The target is a DUF4296 domain-containing protein, and the sequence here may be just one domain of it.

Target sequence: MVQRLAVLGLAVLIIAGCKKQEQTKFTPPPDGKVTKELADKYIKAAKALELAIVRHQTYIRDFMRRFKIDSLSQLQDTAFIREHPEVMDAWQRLQRRWKEAEQDAYRRAGLTEDAFNWIGMALTDTINADIREYVQKALTAE

Starting nanobody, numbered sequentially along the chain: QVQLVESGGGLVQAEGSLRLSCLVSGDIVFPPNMGWYRQAPGKQREFVARITFTNITDYADSVRGRFTISKDNSKKTLYLQMGSLQPEDTAVYYCRLEFGGDYWGQGTQVTVSS

This is the structural model for those sequences.
């Protein structure tokens, strides 16, 4: 009898809960500087996102072929949307798949979405010029 | 429902600076590449700068070193910081989103006086 399966379950729940709580909130460094640690996490997330973007472009192309769509701007046409609800359902599922891939990239890199967005903006500040060059070289190498 | 609204244009003296903004609204969740283009009177629209979702940037040779493209994903806003402006930079500046098609703003006028 694993009477203390609850102990293992409690430990897992506590650890998972604490990590999820901590990873959903990001406080920017007060000096506005992007540390090497944050930059390395950003690079890891960005590389995963680039791969996800390439895959998602294939899904978009297949979606457009399946529904005989010449341009995604057709999805803004209210008459088209009203006549083709199945297209909008498929589009919404595709967008949810992207959102899941995006969030997975942040999580696997040890970042929240807020942290990723803050780093991307902070890298444009002159105080971060050297670390910006480091990041850009890493993302354009290969 | 995707809309792009540029702002920040105006009249500025040569060697001056301006910062353009482009607010993106609508239901786009897939990350677009974004950019700035410009069109001077009597000329074709030309590329100025672009930025990827992961902040890889590229610039036209005529503006490299003087202009800086950036974005704030949390505010859904694209920026163009323009420095050392010259009369040749006079144009209507357009924001562009590139994803599965092209989305363009209405443009903002930049006029650089000598």
């Amino acid at each position: 009898m694993v009477q203390r399966l609850a102990v293992l379950g409690l430990a897992v729940l506590i650890i998972a809960g604490c990590k999820k709580q901590e990873q959903t909130k990001f406080t920017p460094p007060p000096d506005g500087k992007v540390t090497k640690e944050l930059a390395d996490k950003y690079i890891k997330a960005a590389k995963a996102l680039e791969l996800a973007i390439v895959r998602h472009q294939t899904y978009i192309r297949d979606f457009m072929r399946r529904f005989k769509i010449d341009s995604l701007s057709q999805l803004q046409d209210t008459a088209f949307i009203r006549e083709h609800p199945e297209v909008m359902d498929a589009w919404q599922r595709l967008q949810r798949r992207w959102k899941e891939a995006e969030q997975d990239a942040y999580r696997r890199a040890g970042l929240t979405e807020d942290a990723f967005n803050w780093i991307g903006m902070a890298l444009t500040d002159t105080i971060n010029a050297d670390i910006r060059e480091y990041v850009q070289k890493a993302l354009t190498a290969e | 429902q995707v809309q792009l609204v540029e702002s920040g244009g105006g009249l500025v003296q040569a060697e001056g600076s301006l910062r353009l903004s482009c607010l993106v609204s609508g239901d786009i969740v897939f990350p677009p590449n974004m950019g700035w283009y410009r069109q001077a009177p009597g000329k074709q629209r030309e590329f100025v700068a672009r930025i990827t979702f992961t902040n890889i940037t590229d610039y036209a040779d005529s503006v490299r070193g003087r202009f800086t493209i950036s974005k704030d994903n949390s505010k859904k806003t694209l920026y163009l910081q323009m420095g050392s402006l010259q009369p040749e930079d006079t144009a209507v500046y357009y924001c562009r989103l590139e994803f599965g098609g092209d989305y363009w703003g209405q443009g903002t006028q930049v006029t650089v006086s000598s």

All structures and effects on binding described here come from computation, not experiment.

The first trial, Pro31Arg in CDR1, is predicted to impair binding severely. The proline packs against the target's Ile53 and Trp98, where a long, charged side chain probably fits poorly, though the variant cannot be placed reliably.

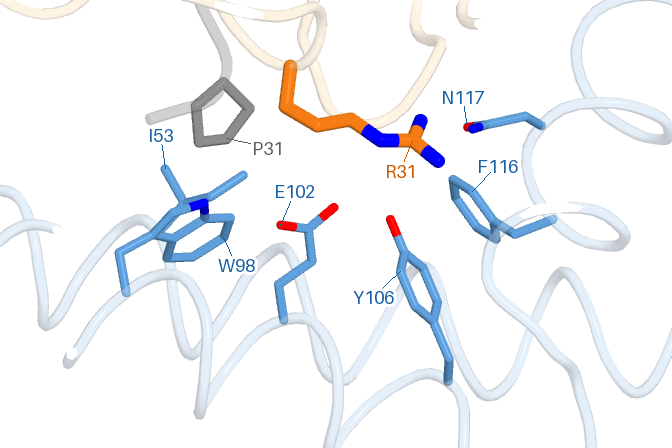
Pro31Arg overlaid on the earlier pose near target Ile53 and Trp98, with the old side chain gray, the new one orange and target residues blue. Each close-up shows one of several predicted models, with close polar atoms joined by dashes; the text goes by what most predictions agree on, which may be fewer bonds.

Phe99Tyr/Gly100Ala, in CDR3, scores below the starting design. Phe99 lies against the target's Ile60, Leu72 and Trp91, whereas tyrosine only grazes Trp91. Ala100 reaches target Ile60, but binder Thr54 loses target Leu49. The added hydroxyl may be unwelcome in this nonpolar patch, although either swap could be responsible.

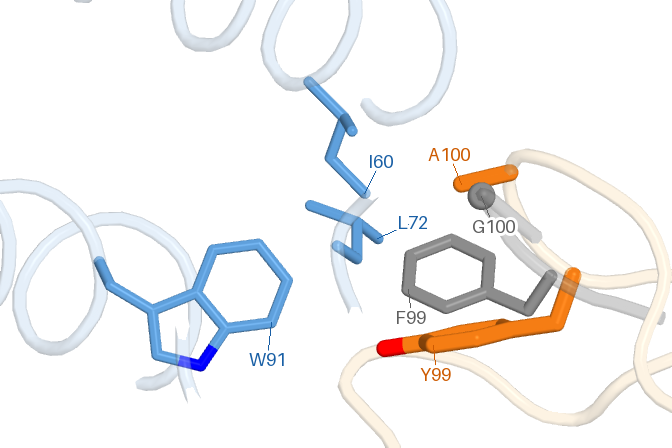
Phe99Tyr/Gly100Ala with target Ile60, Leu72 and Trp91.

Ile56His, in CDR2, is expected to hurt badly. Isoleucine rests on the target's Leu139 and Thr140, and a polar ring may be a poor substitute for its branched hydrocarbon. The variant's pose is too uncertain to confirm this.

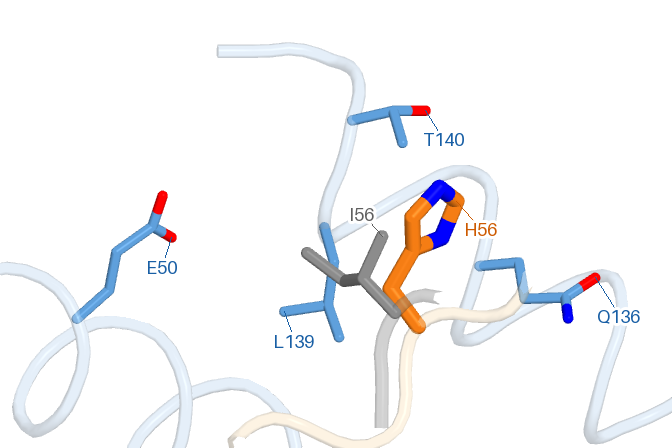
Ile56His near target Gln136, Leu139 and Thr140.

Phe30Asn/Gly100Thr is predicted to weaken binding sharply and yields no trustworthy pose. It removes an aromatic ring from the target's Ile53 and His56 while enlarging a glycine that hardly meets the target. Losing the ring is a plausible cost, but the two effects cannot be separated.

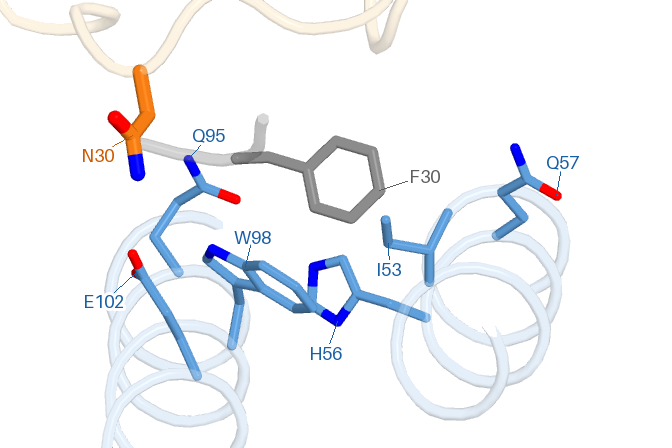
Phe30Asn overlaid on the earlier pose near target Ile53 and His56.

With Thr54Ala, the design scores below the start. This CDR2 threonine packs on the target's Ala46, Leu49 and Glu50, hydrogen-bonds to Glu50, and bonds to Tyr42 through its backbone. Alanine lacks both the hydroxyl and some of the bulk, which may explain the drop, though its placement is uncertain.

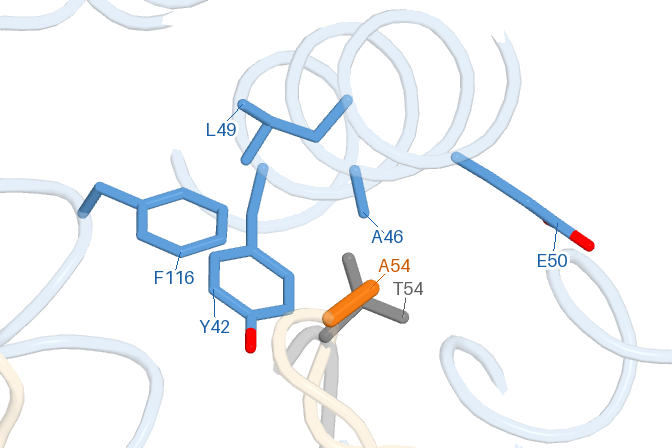
Thr54Ala among target Tyr42, Ala46, Leu49 and Glu50.

Phe30Val/Pro31Leu is predicted to impair binding greatly. The original pair covers the target's Ile53, His56 and Trp98, and the variant has no dependable pose. Both replacements are nonpolar, so shape or loop conformation probably matters here as well as hydrophobicity.

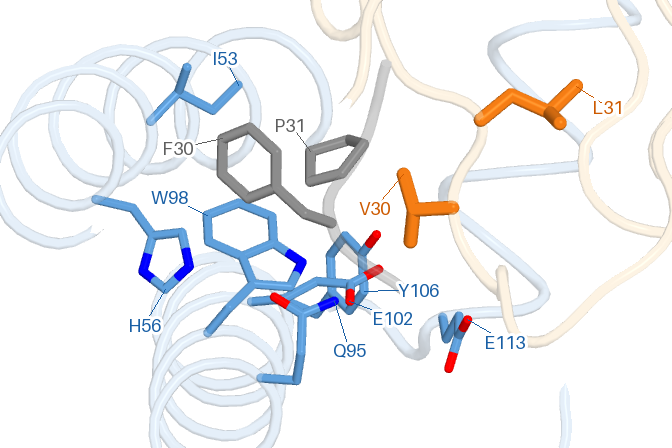
Phe30Val/Pro31Leu overlaid on the earlier pose near target Ile53, His56 and Trp98.

Asn55Phe/Gly100Phe is predicted to strengthen binding and becomes the best design so far. Asn55 hydrogen-bonds to the target's Tyr42 and touches Gly120; phenylalanine gives up that bond to lie across Phe116, Gly120 and Met121. Binder position 100 goes from glancing contact to packing on target Gln57, Ile60, Arg61, Met64 and Leu72. Binder Ile56 loses target Thr140, but the newly buried surface seems to outweigh this. Either ring, or both, could supply the gain.

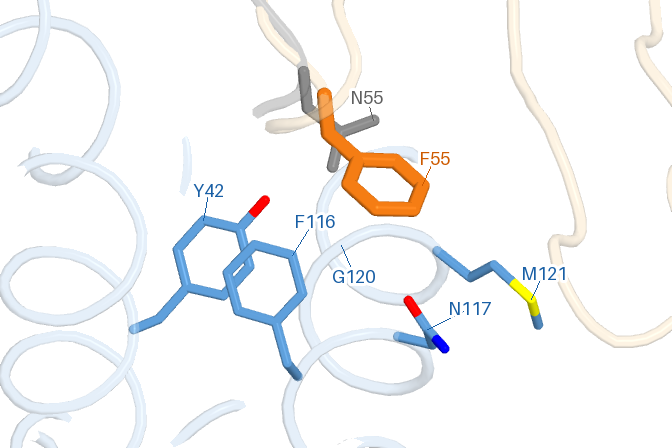
Asn55Phe with target Tyr42, Phe116, Gly120 and Met121.

Thr54Tyr/Phe55Leu scores far below this new design, and its pose is unreliable. Tyrosine may be too large for the threonine's place by the target's Ala46, Leu49 and Glu50, while leucine removes the ring lying over Gly120.

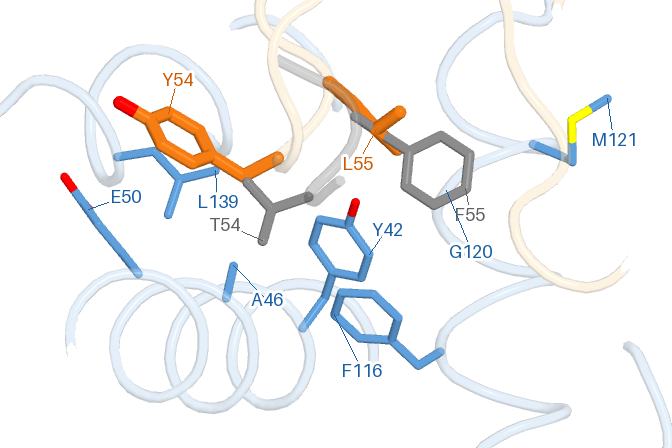
Thr54Tyr/Phe55Leu near target Ala46, Glu50, Phe116 and Gly120.

Phe55Trp is expected to help, and it is carried forward. Tryptophan keeps the contacts with the target's Phe116, Gly120 and Met121 and adds Asn117, although binder Phe100 loses target Arg61. A glycine leaves an open patch on a helix, which the broader ring probably covers more fully.

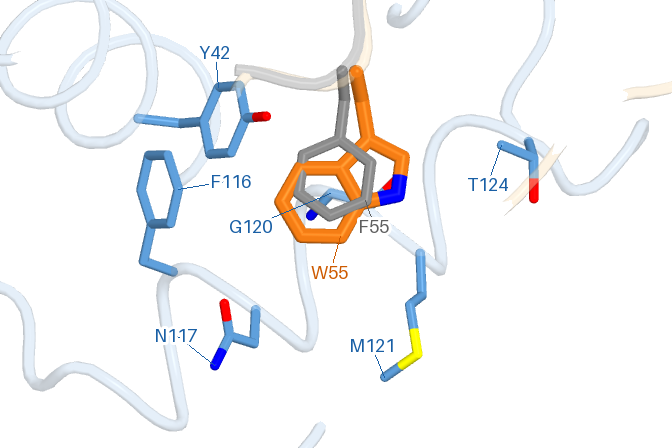
Phe55Trp with target Phe116, Asn117, Gly120 and Met121.

Thr54Arg/Tyr103Asn is predicted to weaken binding greatly. Arg54 forms a salt bridge with the target's Glu50 and reaches Leu139, but gives up Leu49. In CDR3, Asn103 loses the tyrosine's contact with target Gln76, and binder Trp55 also slips off target Met121. Whichever swap costs more, a salt bridge and some new packing elsewhere do not compensate.

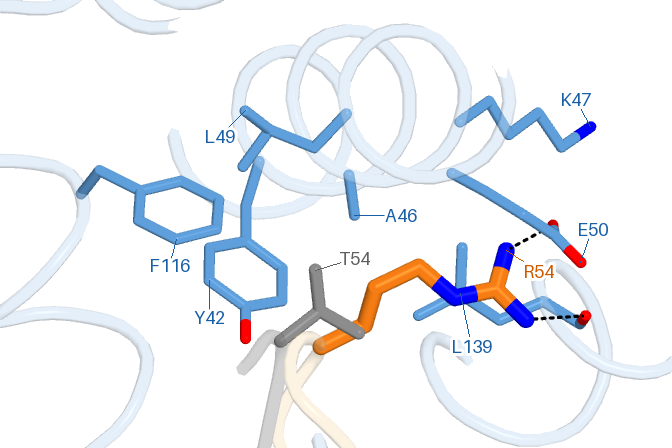
Thr54Arg with target Leu49, Glu50 and Leu139.

Phe53Leu, in CDR2, scores far below the best design so far. Phenylalanine packs on the target's Leu49, whereas leucine touches Ile53 and Trp98, and binder Trp55 loses target Phe116. The ring may help seat the whole loop, but the contacts alone do not explain so large a drop.

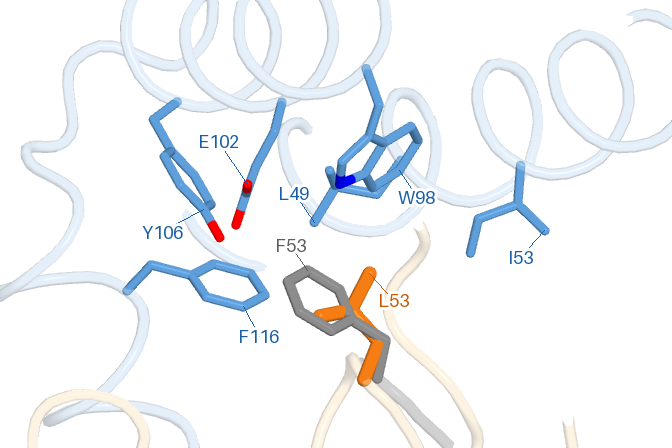
Phe53Leu with target Leu49, Ile53 and Trp98.

Ile56Arg/Thr57Arg is expected to hurt considerably. Arg56 makes no lasting contact where isoleucine packs on the target's Leu139 and Thr140, and position 57 merely trades a brush with target Gln136 for one with Thr124. Binder Thr54, Trp55 and Asp72 also lose packing. As with histidine, the result suggests that position 56 favors a nonpolar side chain, though here the second arginine may contribute.

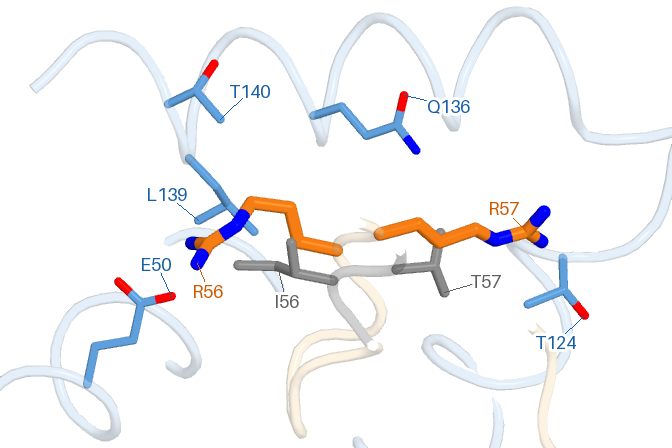
Ile56Arg/Thr57Arg near target Thr124, Gln136, Leu139 and Thr140.

Trp55Gly is predicted to impair binding. The packing on the target's Phe116, Asn117, Gly120 and Met121 disappears, leaving only a faint touch on Tyr42. Binder Phe100 regains target Arg61 and binder Thr54 packs on target Glu50 again, yet the design still falls behind, which supports a real contribution from the ring.

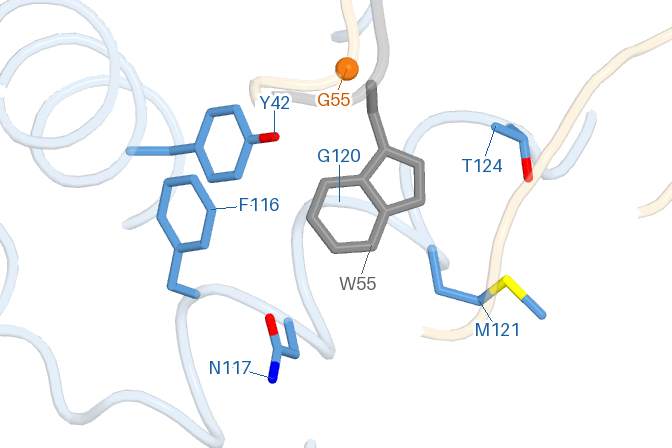
Trp55Gly with target Tyr42, Phe116, Gly120 and Met121.

For Phe30Asn/Gly101Trp, predicted binding weakens sharply. Phe30 packs on the target's Ile53, His56, Gln57 and Ile60, while asparagine instead hydrogen-bonds to Tyr106. In CDR3, Trp101 reaches target Leu72 and Trp91, which glycine does not. However, the nanobody shifts, and binder Pro31 loses target Trp98 while binder Thr54 loses its bond to target Glu50. The new contacts may come at the expense of the established fit.

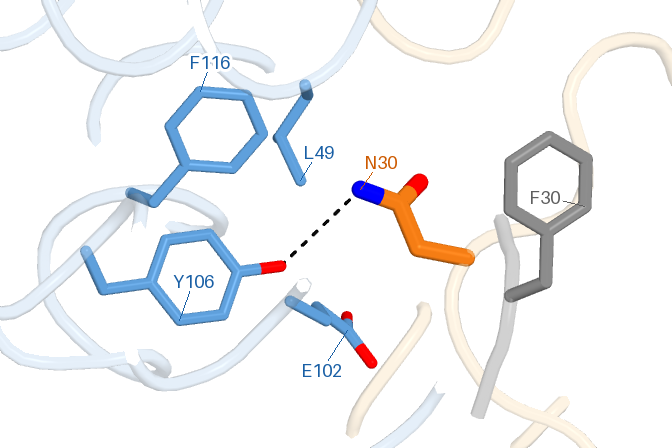
Phe30Asn near target Glu102 and Tyr106, with the old binder laid onto the new pose.

Thr54Met scores below the best design so far. Methionine keeps the backbone bond to the target's Tyr42 and packs on Ala46 and Glu50, but loses Leu49 and the hydrogen bond to Glu50. Since both smaller and larger replacements fall short, threonine's compact shape and hydroxyl appear well matched to this spot.

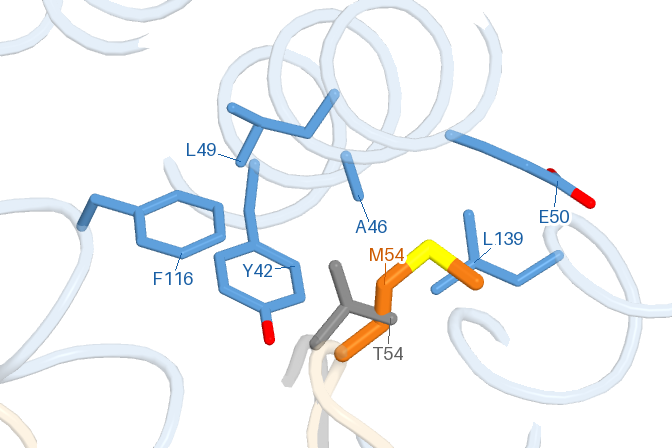
Thr54Met among target Tyr42, Ala46, Leu49 and Glu50.

Pro32Tyr, in CDR1, is predicted to improve binding and is kept. Neither residue makes sustained contact with the target. Elsewhere, binder Phe30 gains target Leu94 and Gln95, and binder Thr57 gains a hydrogen bond to target Gln136. The effect is probably indirect, with the loop free to settle differently once this proline is gone.

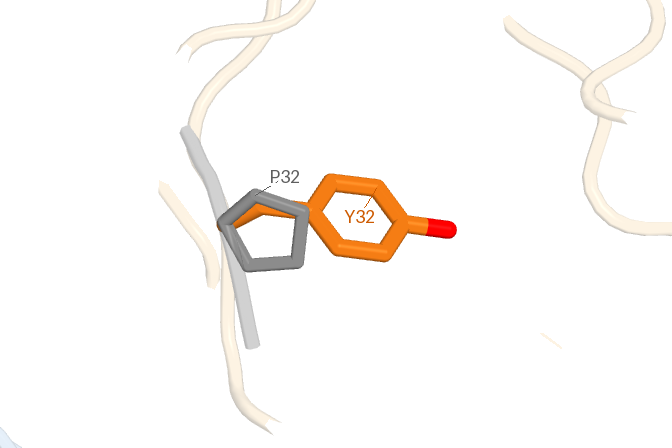
Pro32Tyr, with no target residue near enough to be drawn.

Phe30Val/Trp55Ile is expected to hurt severely. Phe30 now nestles among the target's Ile60, Trp91, Leu94, Gln95 and Trp98, while valine only skims Trp98. Ile55 touches target Tyr42 and Gly120 but loses the tryptophan's contacts with Phe116, Asn117 and Met121. Binder Gln1, Ile56 and Thr57 lose contacts too. Small branched side chains seem unable to stand in for the rings, though each swap's share is unknown.

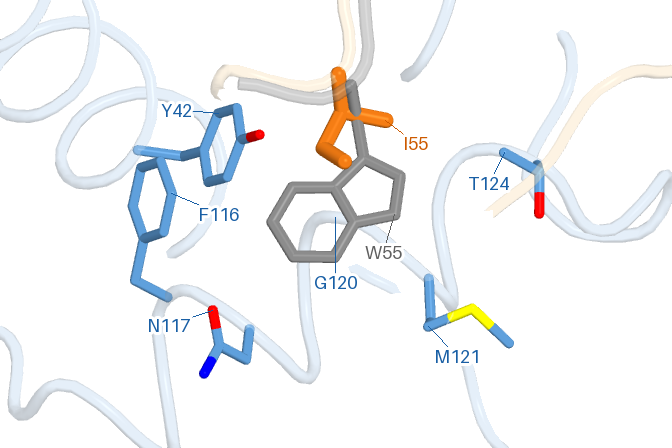
Trp55Ile with target Tyr42, Phe116, Asn117, Gly120 and Met121.

The best design overall carries Pro32Tyr/Asn55Trp/Gly100Phe. It scores far above the start, and its interface is predicted with confidence.

Final sequence: QVQLVESGGGLVQAEGSLRLSCLVSGDIVFPYNMGWYRQAPGKQREFVARITFTWITDYADSVRGRFTISKDNSKKTLYLQMGSLQPEDTAVYYCRLEFFGDYWGQGTQVTVSS

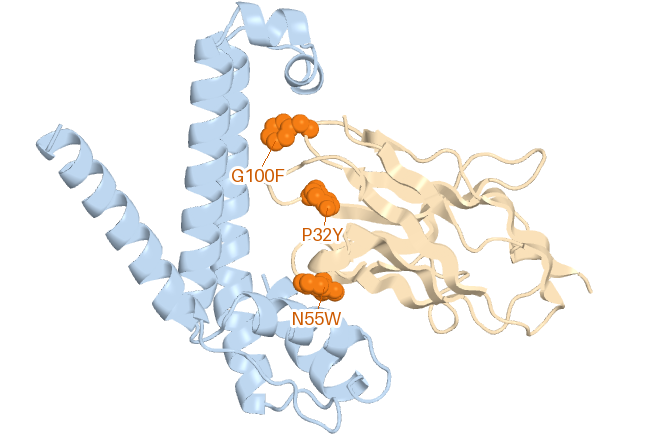
The final complex, with the target pale blue, the binder pale orange and the side chains that differ from the start as orange spheres.

Against this target, the predictions favor aromatic rings on the nonpolar faces of its helices. These are binder Phe30 against target Trp91, Leu94 and Trp98; binder Phe53 against target Leu49, Ile53 and Trp98; binder Trp55 over target Phe116, Gly120 and Met121; and binder Phe99 and Phe100 around target Ile60 and Leu72. The evidence for positions 30, 99 and 100 comes only from paired swaps.

Alongside the rings, the predictions favor compact side chains: binder Pro31 on target Ile53 and Trp98, binder Thr54 bonded to target Tyr42 and Glu50, and binder Ile56 on target Leu139. Binder Thr57, Ser70 and Asn73 add modelled hydrogen bonds to target Gln136, Thr124 and Asn117, respectively, and tyrosine is preferred to proline at binder position 32, despite making no steady contact. The changes to avoid are shrinking the rings, replacing Thr54, and putting polar or charged side chains at binder positions 30, 31 or 56.